# An Antibody on Phenol Hydroxylase, Read One Replacement at a Time

The target is phenol hydroxylase from Alteromonadales, a bacterial enzyme that adds a hydroxyl group to phenol; the chain used here may be only one domain of it. The binder is an antibody Fv, a heavy-chain variable domain (HC) paired with a light-chain one (LC). Every structure and every binding effect described here comes from calculation, not from the bench.

Target sequence: MKTSYLDLDLIKRDGPFDEFKQDVSVVSVELKSGEQCHQILLMYPNEIIGMNGMSSLPFAVEEVNKVFQTKDDLSTRADMSWVFRERNSKF

Starting design, heavy then light chain: VH: QVQLVQSGAEVKKPGSSVKVSCEASGVSIDDLTISWVRQAPGQGLEWMGGINPFFGIANYAQKFQGRVTITADGLTSTVYMELSRLRSEDTAVYFCARRFSESSSYGKGLDIWGQGTMVTVSA VL: DIQMTQSPSSLSASVGDRVTITCRASQSIGKYLNWYQQKPGKAPSLLIFSASSLQSGVPSRFSGSGSGTDFTLTISSLQPEDFATYYCQQYEVYPWTFGQGTKVEIK

Folding the sequences together gives this model.
């Protein structure tokens, strides 16, 4: 399973998400443990491409139970600095 | 207002490559997502891939993976599609098109198209 | 890849006729389906997105319906400018895929 791709059924269930840039949203996740992670870059349809302040994803995508947007997510406009370095280097 | 203007028709030999340009005007290329769609003579439409120039991320249909490269140049507001190892079945009109997005219905589609570029592959 | 199958492949109709074109997806795509119109020698035009939403500037005689796997484009009263080829297209997942097209011709 690819480590950066969320289950498409999950996106269909919990979406759609507001996009601050064409095909890109800032979202949050709740893990099956109940832990939440915020400020995640989601690219249409289901790829996580980055996260604020992180160089890689701090969870496996299989751990995600739901996807949502907080008020902070909706007001945030991310940039290239959020994109994971491995994703960029395969450019 | 937004316009996409493509490079002119090309005649190519099998085994060669073609690079088609798509110049955007009326908007910054960084505010666009661009797809490439081709149409063989008398045939239907086939999505090849697309690019998000702001993030520099391209996606390709698996059928074209390894043969197609889509790139963007922000200085010239131009997107390029290069198709390599051409065969006669690659003879088609190649279109670039802008991604339309509608958040309230999660609508996504292609609303502004270039004029098309005929690429003919023959010996 | 999600295969999109249109029916019929072609049809002949007169001005004023009601025209129905169907599109079937090989798996559920929810409402993530578009319709395009293409006239000879021209690029396609987006008519309908999200199965049933009319693109700005599209006449109200065009309507779309369906969800899941079965979708319909209807032209309630065919006009001379509607003789064209129509394509459905899914955007549930990459690669985006089109139906093979339905050519609407003058009877």
């Amino acid at each position: 399973m690819k480590t950066s791709y969320l289950d498409l059924d999950l996106i269909k269930r919990d979406g759609p998400f507001d996009e601050f840039k064409q095909d890109v949203s800032v979202v949050s996740v709740e893990l099956k443990s109940g832990e939440q992670c915020h400020q995640i870059l989601l690219m249409y349809p289901n790829e996580i491409i980055g996260m604020n302040g992180m160089s890689s994803l701090p969870f496996a995508v299989e751990e995600v139970n739901k996807v949502f947007q907080t008020k902070d997510d909706l007001s945030t406009r991310a940039d290239m600095s959020w994109v994971f370095r491995e994703r960029n280097s395969k450019f | 207002q937004v316009q996409l203007v493509q490079s002119g028709a090309e005649v190519k030999k099998p085994g060669s490559s073609v690079k088609v340009s798509c110049e955007a005007s009326g908007v910054s290329i960084d505010d666009l997502t661009i797809s490439w769609v081709r149409q063989a003579p008398g045939q239907g439409l086939e999505w090849m891939g697309g690019i998000n120039p702001f993030f520099g991320i391209a996606n390709y249909a698996q059928k074209f993976q390894g043969r197609v490269t889509i790139t963007a140049d922000g200085l010239t507001s131009t997107v390029y599609m290069e198709l390599s190892r051409l065969r006669s079945e690659d003879t088609a009109v190649y279109f670039c098109a802008r991604r339309f997005s509608e958040s309230s219905s999660y609508g996504k589609g292609l609303d502004i198209w270039g004029q098309g570029t005929m690429v003919t592959v023959s010996a | 890849d999600i295969q999109m199958t249109q029916s019929p492949s072609s049809l002949s109709a007169s001005v004023g006729d009601r025209v129905t074109i169907t599109c079937r997806a090989s798996q559920s795509i929810g409402k993530y389906l578009n319709w395009y119109q293409q006239k000879p020698g021209k690029a396609p035009s987006l008519l309908i997105f999200s199965a049933s939403s009319l693109q700005s500037g599209v006449p109200s005689r065009f309507s779309g319906s369906g969800s899941g796997t079965d979708f319909t484009l209807t032209i309630s009263s065919l006009q001379p400018e509607d003789f064209a080829t129509y394509y459905c297209q899914q955007y549930e997942v990459y690669p985006w895929t089109f139906g093979q097209g339905t050519k609407v011709e003058i009877k």

Residues are numbered sequentially along each chain, not by an antibody scheme. Binder residues always carry HC or LC; the others belong to the target.

In the starting model, the heavy chain covers a strand-and-helix surface and the loop beside it. HC Phe55, in CDR-H2, sits among the target's Val24, Leu41, Ile49, Met80 and Val83, a largely greasy patch. Around it the contacts turn polar. HC Asp31 forms a salt bridge with Lys21, HC Arg99 pairs with Asp23, and HC Lys108 pairs with both Glu19 and Asp23. The side chain of HC Asn52 hydrogen-bonds to the backbone of Gln22. The light chain reaches the target mainly through CDR-L3, where LC Glu92 meets Lys12, LC Val93 meets Leu8, and LC Tyr94 and LC Trp96 lie against Tyr44.

This design is the first reference. Each variant is compared with the current reference, and takes over that role only if it is predicted to do better.

## The light-chain edge, near Lys12

What happens if the acid facing Lys12 is shortened, with LC E92D? The variant is predicted to impair binding. In the reference, LC Glu92 both forms a salt bridge with the target's Lys12 and lies against it. LC Asp92 keeps the salt bridge but loses the close packing. The charge is the same, so the likely difference is reach: aspartate is one carbon shorter. The reference stays.

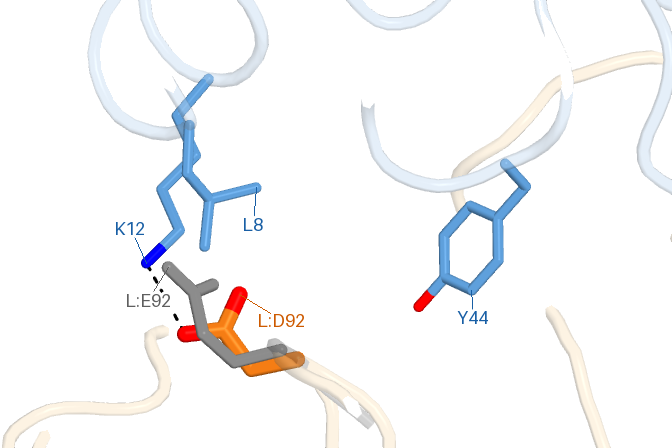
Close-up of LC E92D with target residues Leu8, Lys12 and Tyr44; the old side chain is gray, the new one orange and the target blue. Each close-up shows one of several predicted models, with close polar atoms joined by dashes; the text counts only contacts that most of the models share.

Can a positive charge replace an aromatic ring in CDR-L1, with LC Y32K? This variant is less likely to bind, by the model. Neither LC Tyr32 nor LC Lys32 holds a lasting contact with the target, so the effect is indirect. HC Tyr106 gains packing and a hydrogen bond at Phe17, while LC Trp96 loses its hydrogen bond to Tyr44. One possible reason is that the new lysine adds positive charge on the side where the target already presents Lys12. The reference is unchanged.

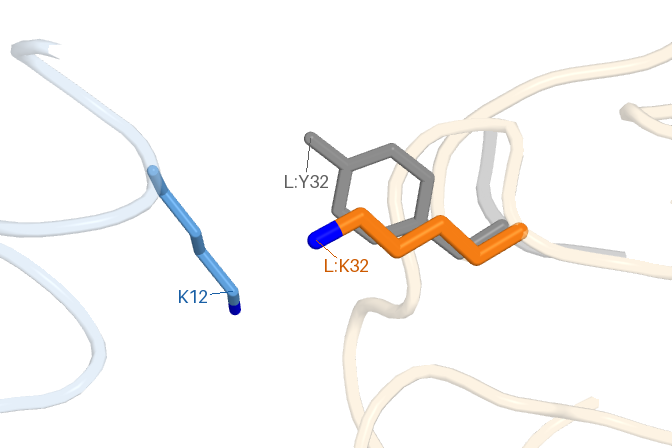
Close-up of LC Y32K with target residue Lys12.

Does a greasy side chain help at the rim, with LC S28L? Binding is predicted to stay about the same. LC Ser28 only grazes Lys12, and LC Leu28 does no more. A larger side chain probably has little to offer where there is almost no target surface to cover. The starting design remains the reference.

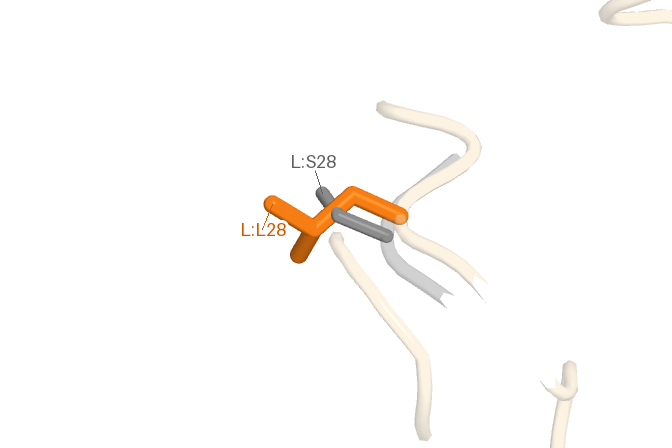
Close-up of LC S28L, where no target residue is close enough to be drawn.

## CDR-H3 and CDR-L3, over Gln22 and Tyr44

What does a histidine do in place of a phenylalanine in CDR-H3, with HC F100H? The replacement is predicted to destabilize the complex. HC Phe100 makes only light contact with Gln22, whereas the backbone of HC His100 hydrogen-bonds to it. Another backbone hydrogen bond appears between HC Gly56 and Asn88, and HC Arg99 stops packing on Gln22. On paper that is more gained than lost, so the contacts do not explain the result. The reference holds.

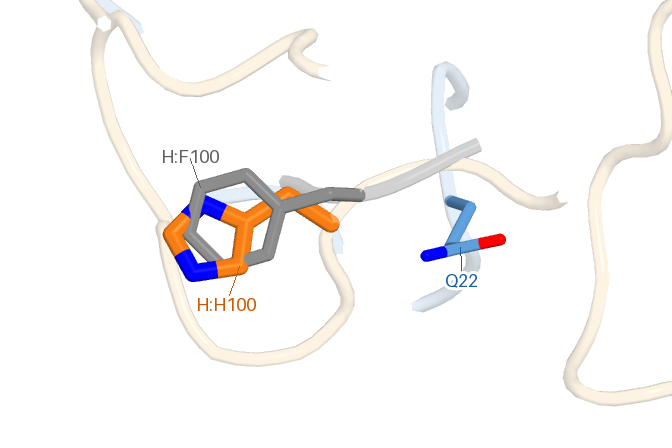
Close-up of HC F100H with target residue Gln22.

How does CDR-L3 take two changes at once, LC E92D / Y94K? The pair is predicted to impair binding. LC Asp92 again keeps only the salt bridge with Lys12. LC Tyr94 packs on the target's Tyr44 and Pro45, while LC Lys94 hardly meets them. Packing by HC Arg99 on Gln22 and by LC Val93 on Leu8 also disappears, as does the hydrogen bond from LC Trp96 to Tyr44. Lysine lacks the flat ring that suits Tyr44 and Pro45, but E92D alone is already unfavorable, so the share due to Y94K is unknown. The reference does not change.

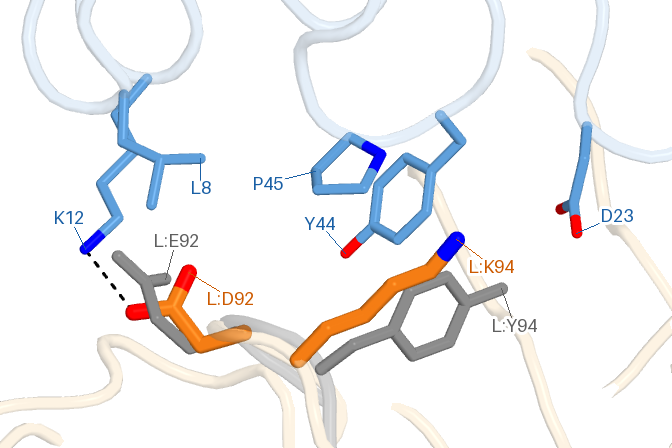
Close-up of LC E92D / Y94K with target residues Leu8, Lys12, Asp23, Tyr44 and Pro45.

## The heavy-chain loops around Gln22

What if a threonine in CDR-H1 becomes a valine of nearly the same size, with HC T33V? This variant is more likely to bind, by the model. Both HC Thr33 and HC Val33 pack on the target's Gln22, so the contact list looks the same. The hydroxyl of threonine has no recorded partner on the target, and swapping it for a methyl group may simply spare the cost of burying it. The variant becomes the new reference, with HC Val33.

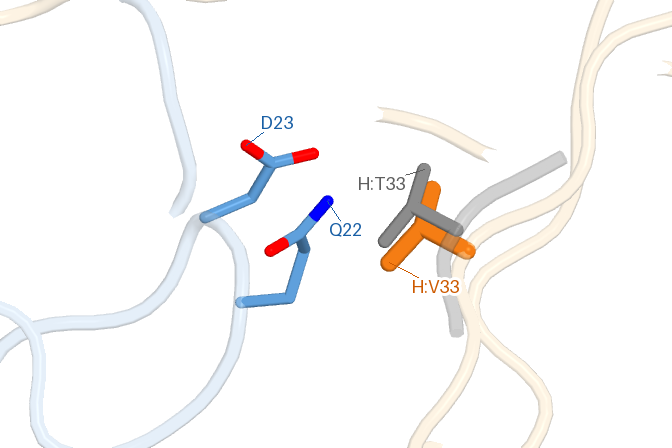
Close-up of HC T33V with target residues Gln22 and Asp23.

Can two heavy-chain loops carry larger side chains, with HC G56F / S101Q? Together the replacements are predicted to destabilize the complex. HC Gly56 touches Met80 lightly, and HC Phe56 finds no lasting contact at all. HC Ser101 packs on Gln22 and hydrogen-bonds with it; HC Gln101 keeps the packing but moves its hydrogen bond to Glu19. Nearby, HC Phe55 gains Met80 and HC Asn52 loses Met43. A bulky ring that gains no contact of its own may crowd its surroundings, though the two changes are not separated. The HC Val33 design stays the reference.

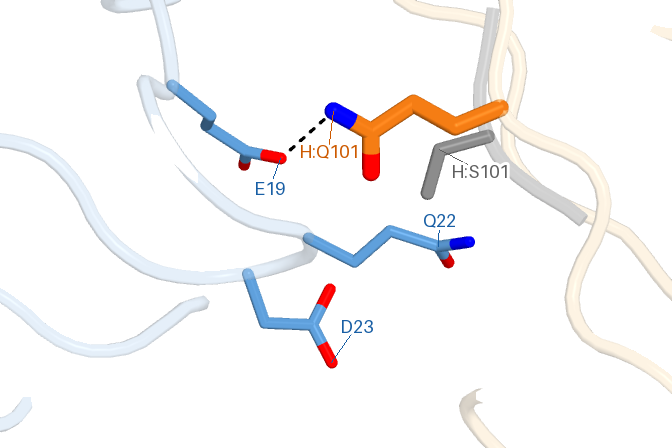
Close-up of HC S101Q with target residues Glu19, Gln22 and Asp23.

What follows from changing the two ends of the interface together, with HC D30Y / LC Y94N? The variant is much less likely to bind, by the model. HC Asp30 brushes Lys21, and HC Tyr30 does the same. The visible change is on the light chain, where LC Tyr94 packs on Tyr44 and Pro45 but LC Asn94 has no lasting contact. Losing an aromatic side chain beside those two residues is a plausible cause, yet the heavy-chain change cannot be cleared of blame. The reference is kept.

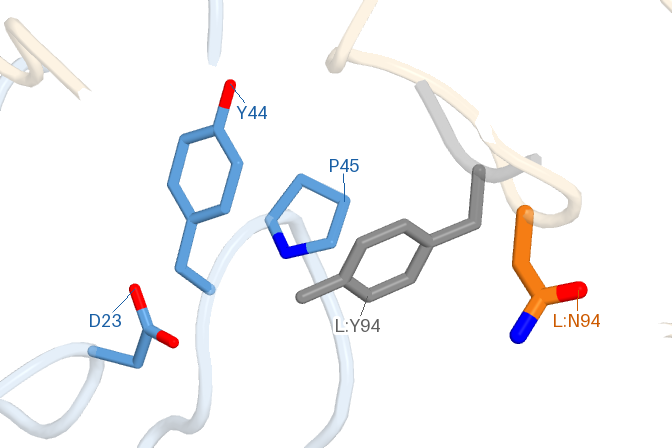
Close-up of LC Y94N with target residues Asp23, Tyr44 and Pro45.

## CDR-H2, between Gln22 and the greasy patch

Does one extra carbon matter at HC position 52, with N52Q? Yes, for the worse: the replacement is predicted to impair binding. HC Gln52 repeats what HC Asn52 does, hydrogen-bonding to the backbone of Gln22 and packing on Met43. HC Phe55 even gains Met80. However, the backbone of HC Arg99 loses its own hydrogen bond to Gln22, perhaps because the longer side chain disturbs its neighbors. The reference keeps HC Asn52.

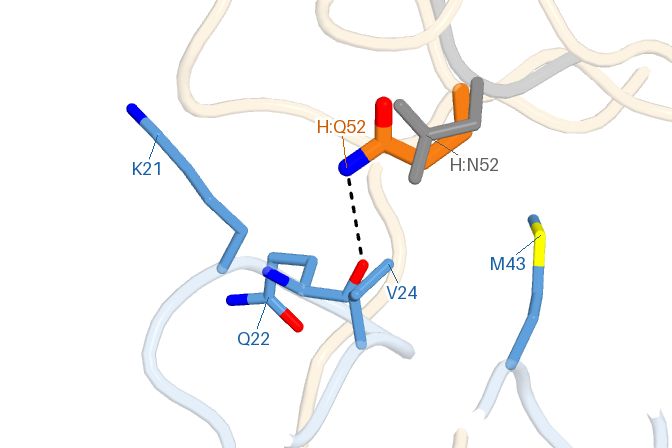
Close-up of HC N52Q with target residues Lys21, Gln22, Val24 and Met43.

How much does the ring of HC Phe54 contribute, as tested by F54A? Its removal is predicted to destabilize the complex. HC Phe54 packs on the target's Lys21 and Asp79, while HC Ala54 still meets Lys21 but no longer Asp79. HC Phe55 picks up Met80, which evidently does not make up the difference. The simplest reading is size: alanine covers far less surface. Nothing is carried forward.

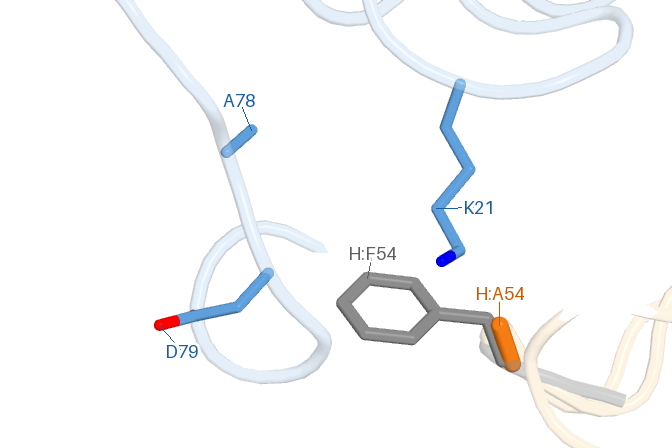
Close-up of HC F54A with target residues Lys21, Ala78 and Asp79.

Can a new positive charge in CDR-H2 make up for a lost negative one in CDR-H1, with HC D31S / N52R? The variant is predicted to destabilize the complex strongly. HC Asp31 gives up its salt bridge with Lys21, and HC Ser31 has no lasting contact. HC Arg52 forms salt bridges with Glu19 and Asp23 and packs on Tyr44, but the antibody now sits differently on the target. The uncharged serine can no longer pair with Lys21, which may help to unseat the original arrangement; the two changes are not tested apart. The reference remains the HC Val33 design.

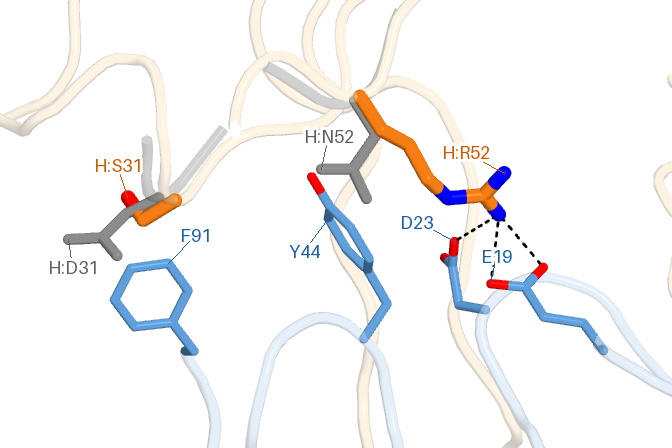
Close-up of HC D31S / N52R, the old binder laid onto the new pose, with target residues Glu19, Asp23, Tyr44 and Phe91.

## CDR-H1 and its partners

What if HC position 33 grows while the light-chain acid shrinks, with HC V33L / LC E92D? The pair is much less likely to bind, by the model. The calculation does not settle on a reliable placement, so the new contacts of HC Leu33 and LC Asp92 cannot be read. In the reference, HC Val33 packs on Gln22 and LC Glu92 holds Lys12. E92D is unfavorable by itself in the starting design, but less severely, so the bulkier leucine may add to the harm. That remains a suspicion, and the reference stands.

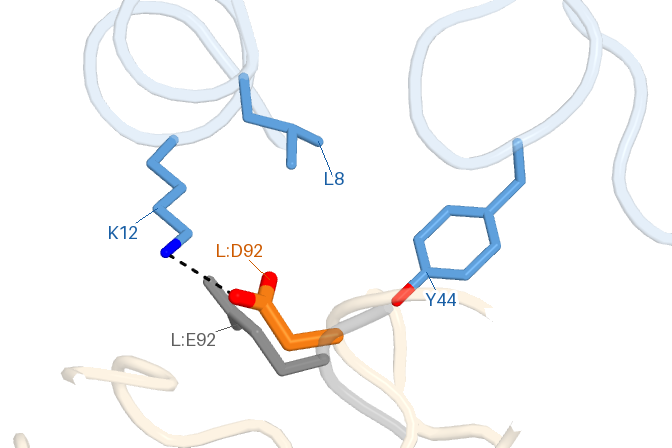
Close-up of LC E92D with target residues Leu8, Lys12 and Tyr44.

What happens when threonine returns to CDR-H1 and an arginine leaves CDR-H3, with HC V33T / R99A? Binding is predicted to be impaired. HC Thr33 packs on Gln22 just as HC Val33 does. HC Ala99 keeps the backbone hydrogen bond to Gln22 but, having no charge, cannot form the salt bridge with Asp23. New hydrogen bonds from HC Asp30 to Lys21 and from HC Ser101 to Glu19 do not rescue the variant. Since T33V is favorable alone, undoing it may account for some of the loss. The reference is unchanged.

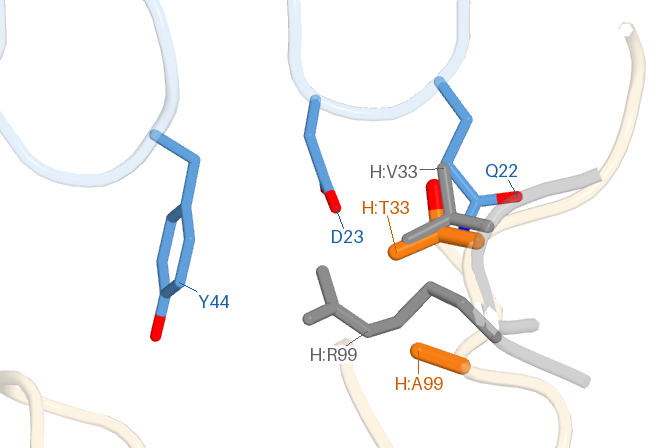
Close-up of HC V33T / R99A with target residues Gln22, Asp23 and Tyr44.

## CDR-H2 and CDR-H3, side by side

How does a large aromatic side chain fare at HC position 52, with N52Y? The replacement is predicted to improve binding. HC Asn52 hydrogen-bonds to the backbone of Gln22 and packs on Met43. HC Tyr52 gives up that hydrogen bond, forms one with Asp23 instead, and packs on both Asp23 and Met43. Tyrosine probably suits the spot because it combines a broad ring with a polar hydroxyl. The reference now carries HC Val33 and HC Tyr52.

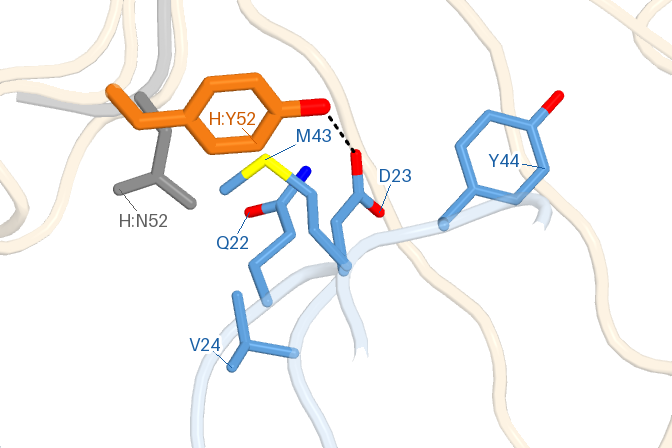
Close-up of HC N52Y with target residues Gln22, Asp23, Val24, Met43 and Tyr44.

Is the full charge of an arginine needed opposite Asp23, or will HC R99H do? The model expects binding to be about the same. HC Arg99 forms a salt bridge with Asp23 and a backbone hydrogen bond to Gln22. HC His99 hydrogen-bonds with Asp23 and packs on Gln22 instead. HC Tyr52 trades its hydrogen bond with Asp23 for packing on Val24, HC Ser101 stops packing on Gln22, and HC Asn59 and HC Gln62 gain contacts with Phe91. These gains and losses seem to cancel. The reference keeps HC Arg99.

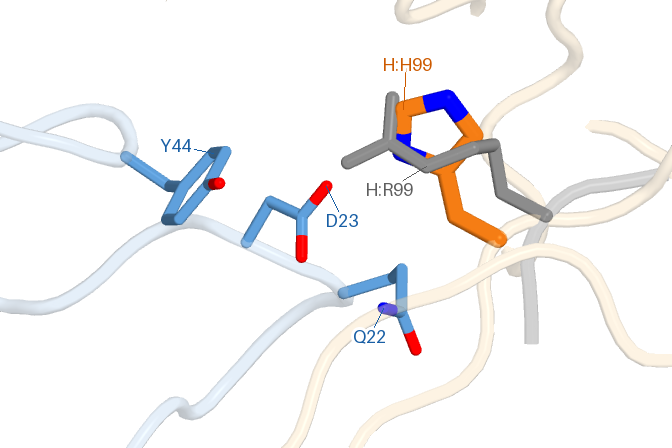
Close-up of HC R99H with target residues Gln22, Asp23 and Tyr44.

Will the greasy patch accept one hydroxyl group, with HC F55Y? The change is predicted to impair binding severely. HC Phe55 packs on Phe20, Lys21, Val24, Leu41, Asp79 and Val83. HC Tyr55 still meets Val24, Leu41 and Val83 and adds Ile49 and Met80, but loses Phe20, Lys21 and Asp79. The added hydroxyl has no recorded hydrogen bond there, so burying it among nonpolar side chains is a likely cost. The reference retains HC Phe55.

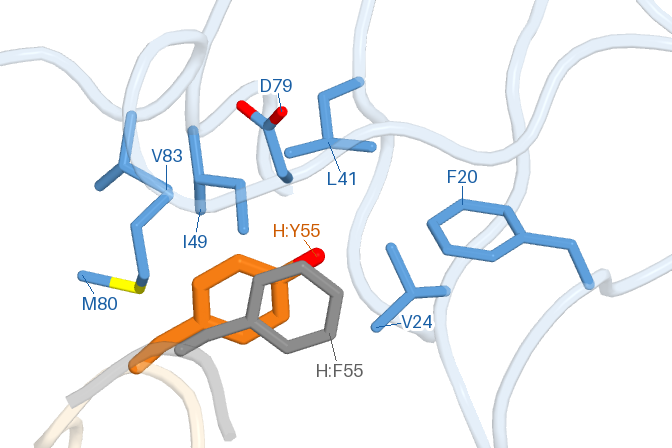
Close-up of HC F55Y with target residues Phe20, Val24, Leu41, Ile49, Asp79, Met80 and Val83.

## CDR-L2, away from the target

Does a change in CDR-L2 reach the interface, with LC S53N? Predicted binding is essentially unchanged. Neither LC Ser53 nor LC Asn53 makes a lasting contact with the target, so a small polar swap here has little to act on. The reference stays as it is.

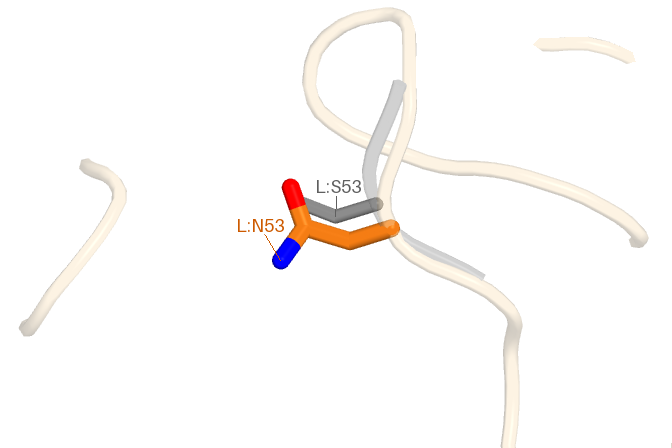
Close-up of LC S53N, where no target residue is close enough to be drawn.

## CDR-H1 and CDR-H3, on either side of Gln22

What if HC position 33 gains a carbon while histidine returns at position 99, with HC V33I / R99H? This variant is predicted to stabilize the complex. HC Val33 packs on Gln22 alone, and HC Ile33 packs on both Gln22 and Asp23. HC His99 keeps the backbone hydrogen bond to Gln22 but not the salt bridge with Asp23. HC Tyr52 leaves Asp23 and Met43, and now packs on Gln22 and hydrogen-bonds to its backbone. R99H alone is about neutral in the same reference, so the gain probably comes from the slightly larger, nonpolar isoleucine or from the pairing. The variant becomes the reference.

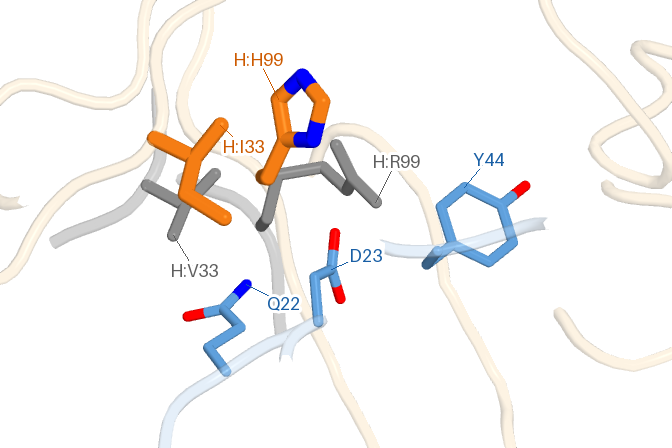
Close-up of HC V33I / R99H with target residues Gln22, Asp23 and Tyr44.

## The whole interface

This last reference is the best design overall. It differs from the start by HC T33I, N52Y and R99H, and is predicted to bind far better.

Final design, heavy then light chain: VH: QVQLVQSGAEVKKPGSSVKVSCEASGVSIDDLIISWVRQAPGQGLEWMGGIYPFFGIANYAQKFQGRVTITADGLTSTVYMELSRLRSEDTAVYFCARHFSESSSYGKGLDIWGQGTMVTVSA VL: DIQMTQSPSSLSASVGDRVTITCRASQSIGKYLNWYQQKPGKAPSLLIFSASSLQSGVPSRFSGSGSGTDFTLTISSLQPEDFATYYCQQYEVYPWTFGQGTKVEIK

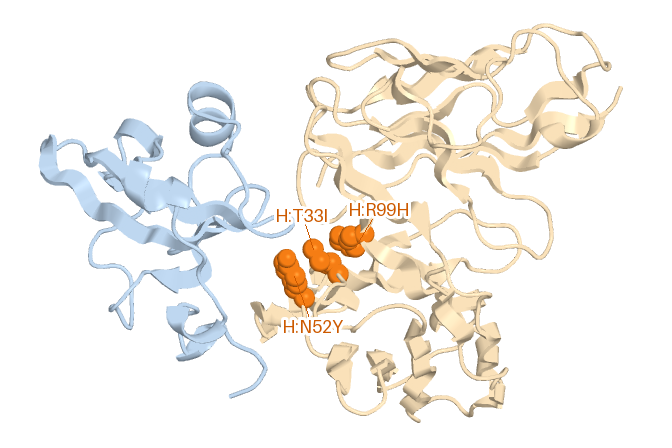
The whole final complex, with the target pale blue, the binder pale orange and the side chains that differ from the start shown as orange spheres.

The predictions favor a binder that fills the greasy patch first. That is the work of HC Phe55, which should stay a purely nonpolar ring, since even tyrosine is costly. Beside it, HC position 54 wants a large side chain to cover Lys21 and Asp79.

Around Gln22, HC position 33 favors a compact nonpolar side chain: valine over threonine, and probably isoleucine over valine. Leucine looks risky, though it was tried only alongside LC E92D. HC position 52 favors tyrosine over asparagine, while glutamine is worse than asparagine. HC position 99 accepts arginine or histidine; alanine appears only in an unfavorable pair.

Charges should match the target's. LC position 92 wants glutamate, long enough to pack on Lys12 as well as pair with it. HC Asp31 opposite Lys21 looks worth keeping, although its loss was tested only together with N52R. HC Lys108 faces Glu19 and Asp23 in the final model, but was never varied.

At LC position 94, an aromatic side chain against Tyr44 and Pro45 seems the safer choice, since lysine and asparagine both appear in unfavorable variants, each with a second change. Also best avoided are lysine at LC position 32 and histidine at HC position 100, even though neither result is well explained by contacts. Changes at LC positions 28 and 53, at or beyond the rim, are expected to matter little.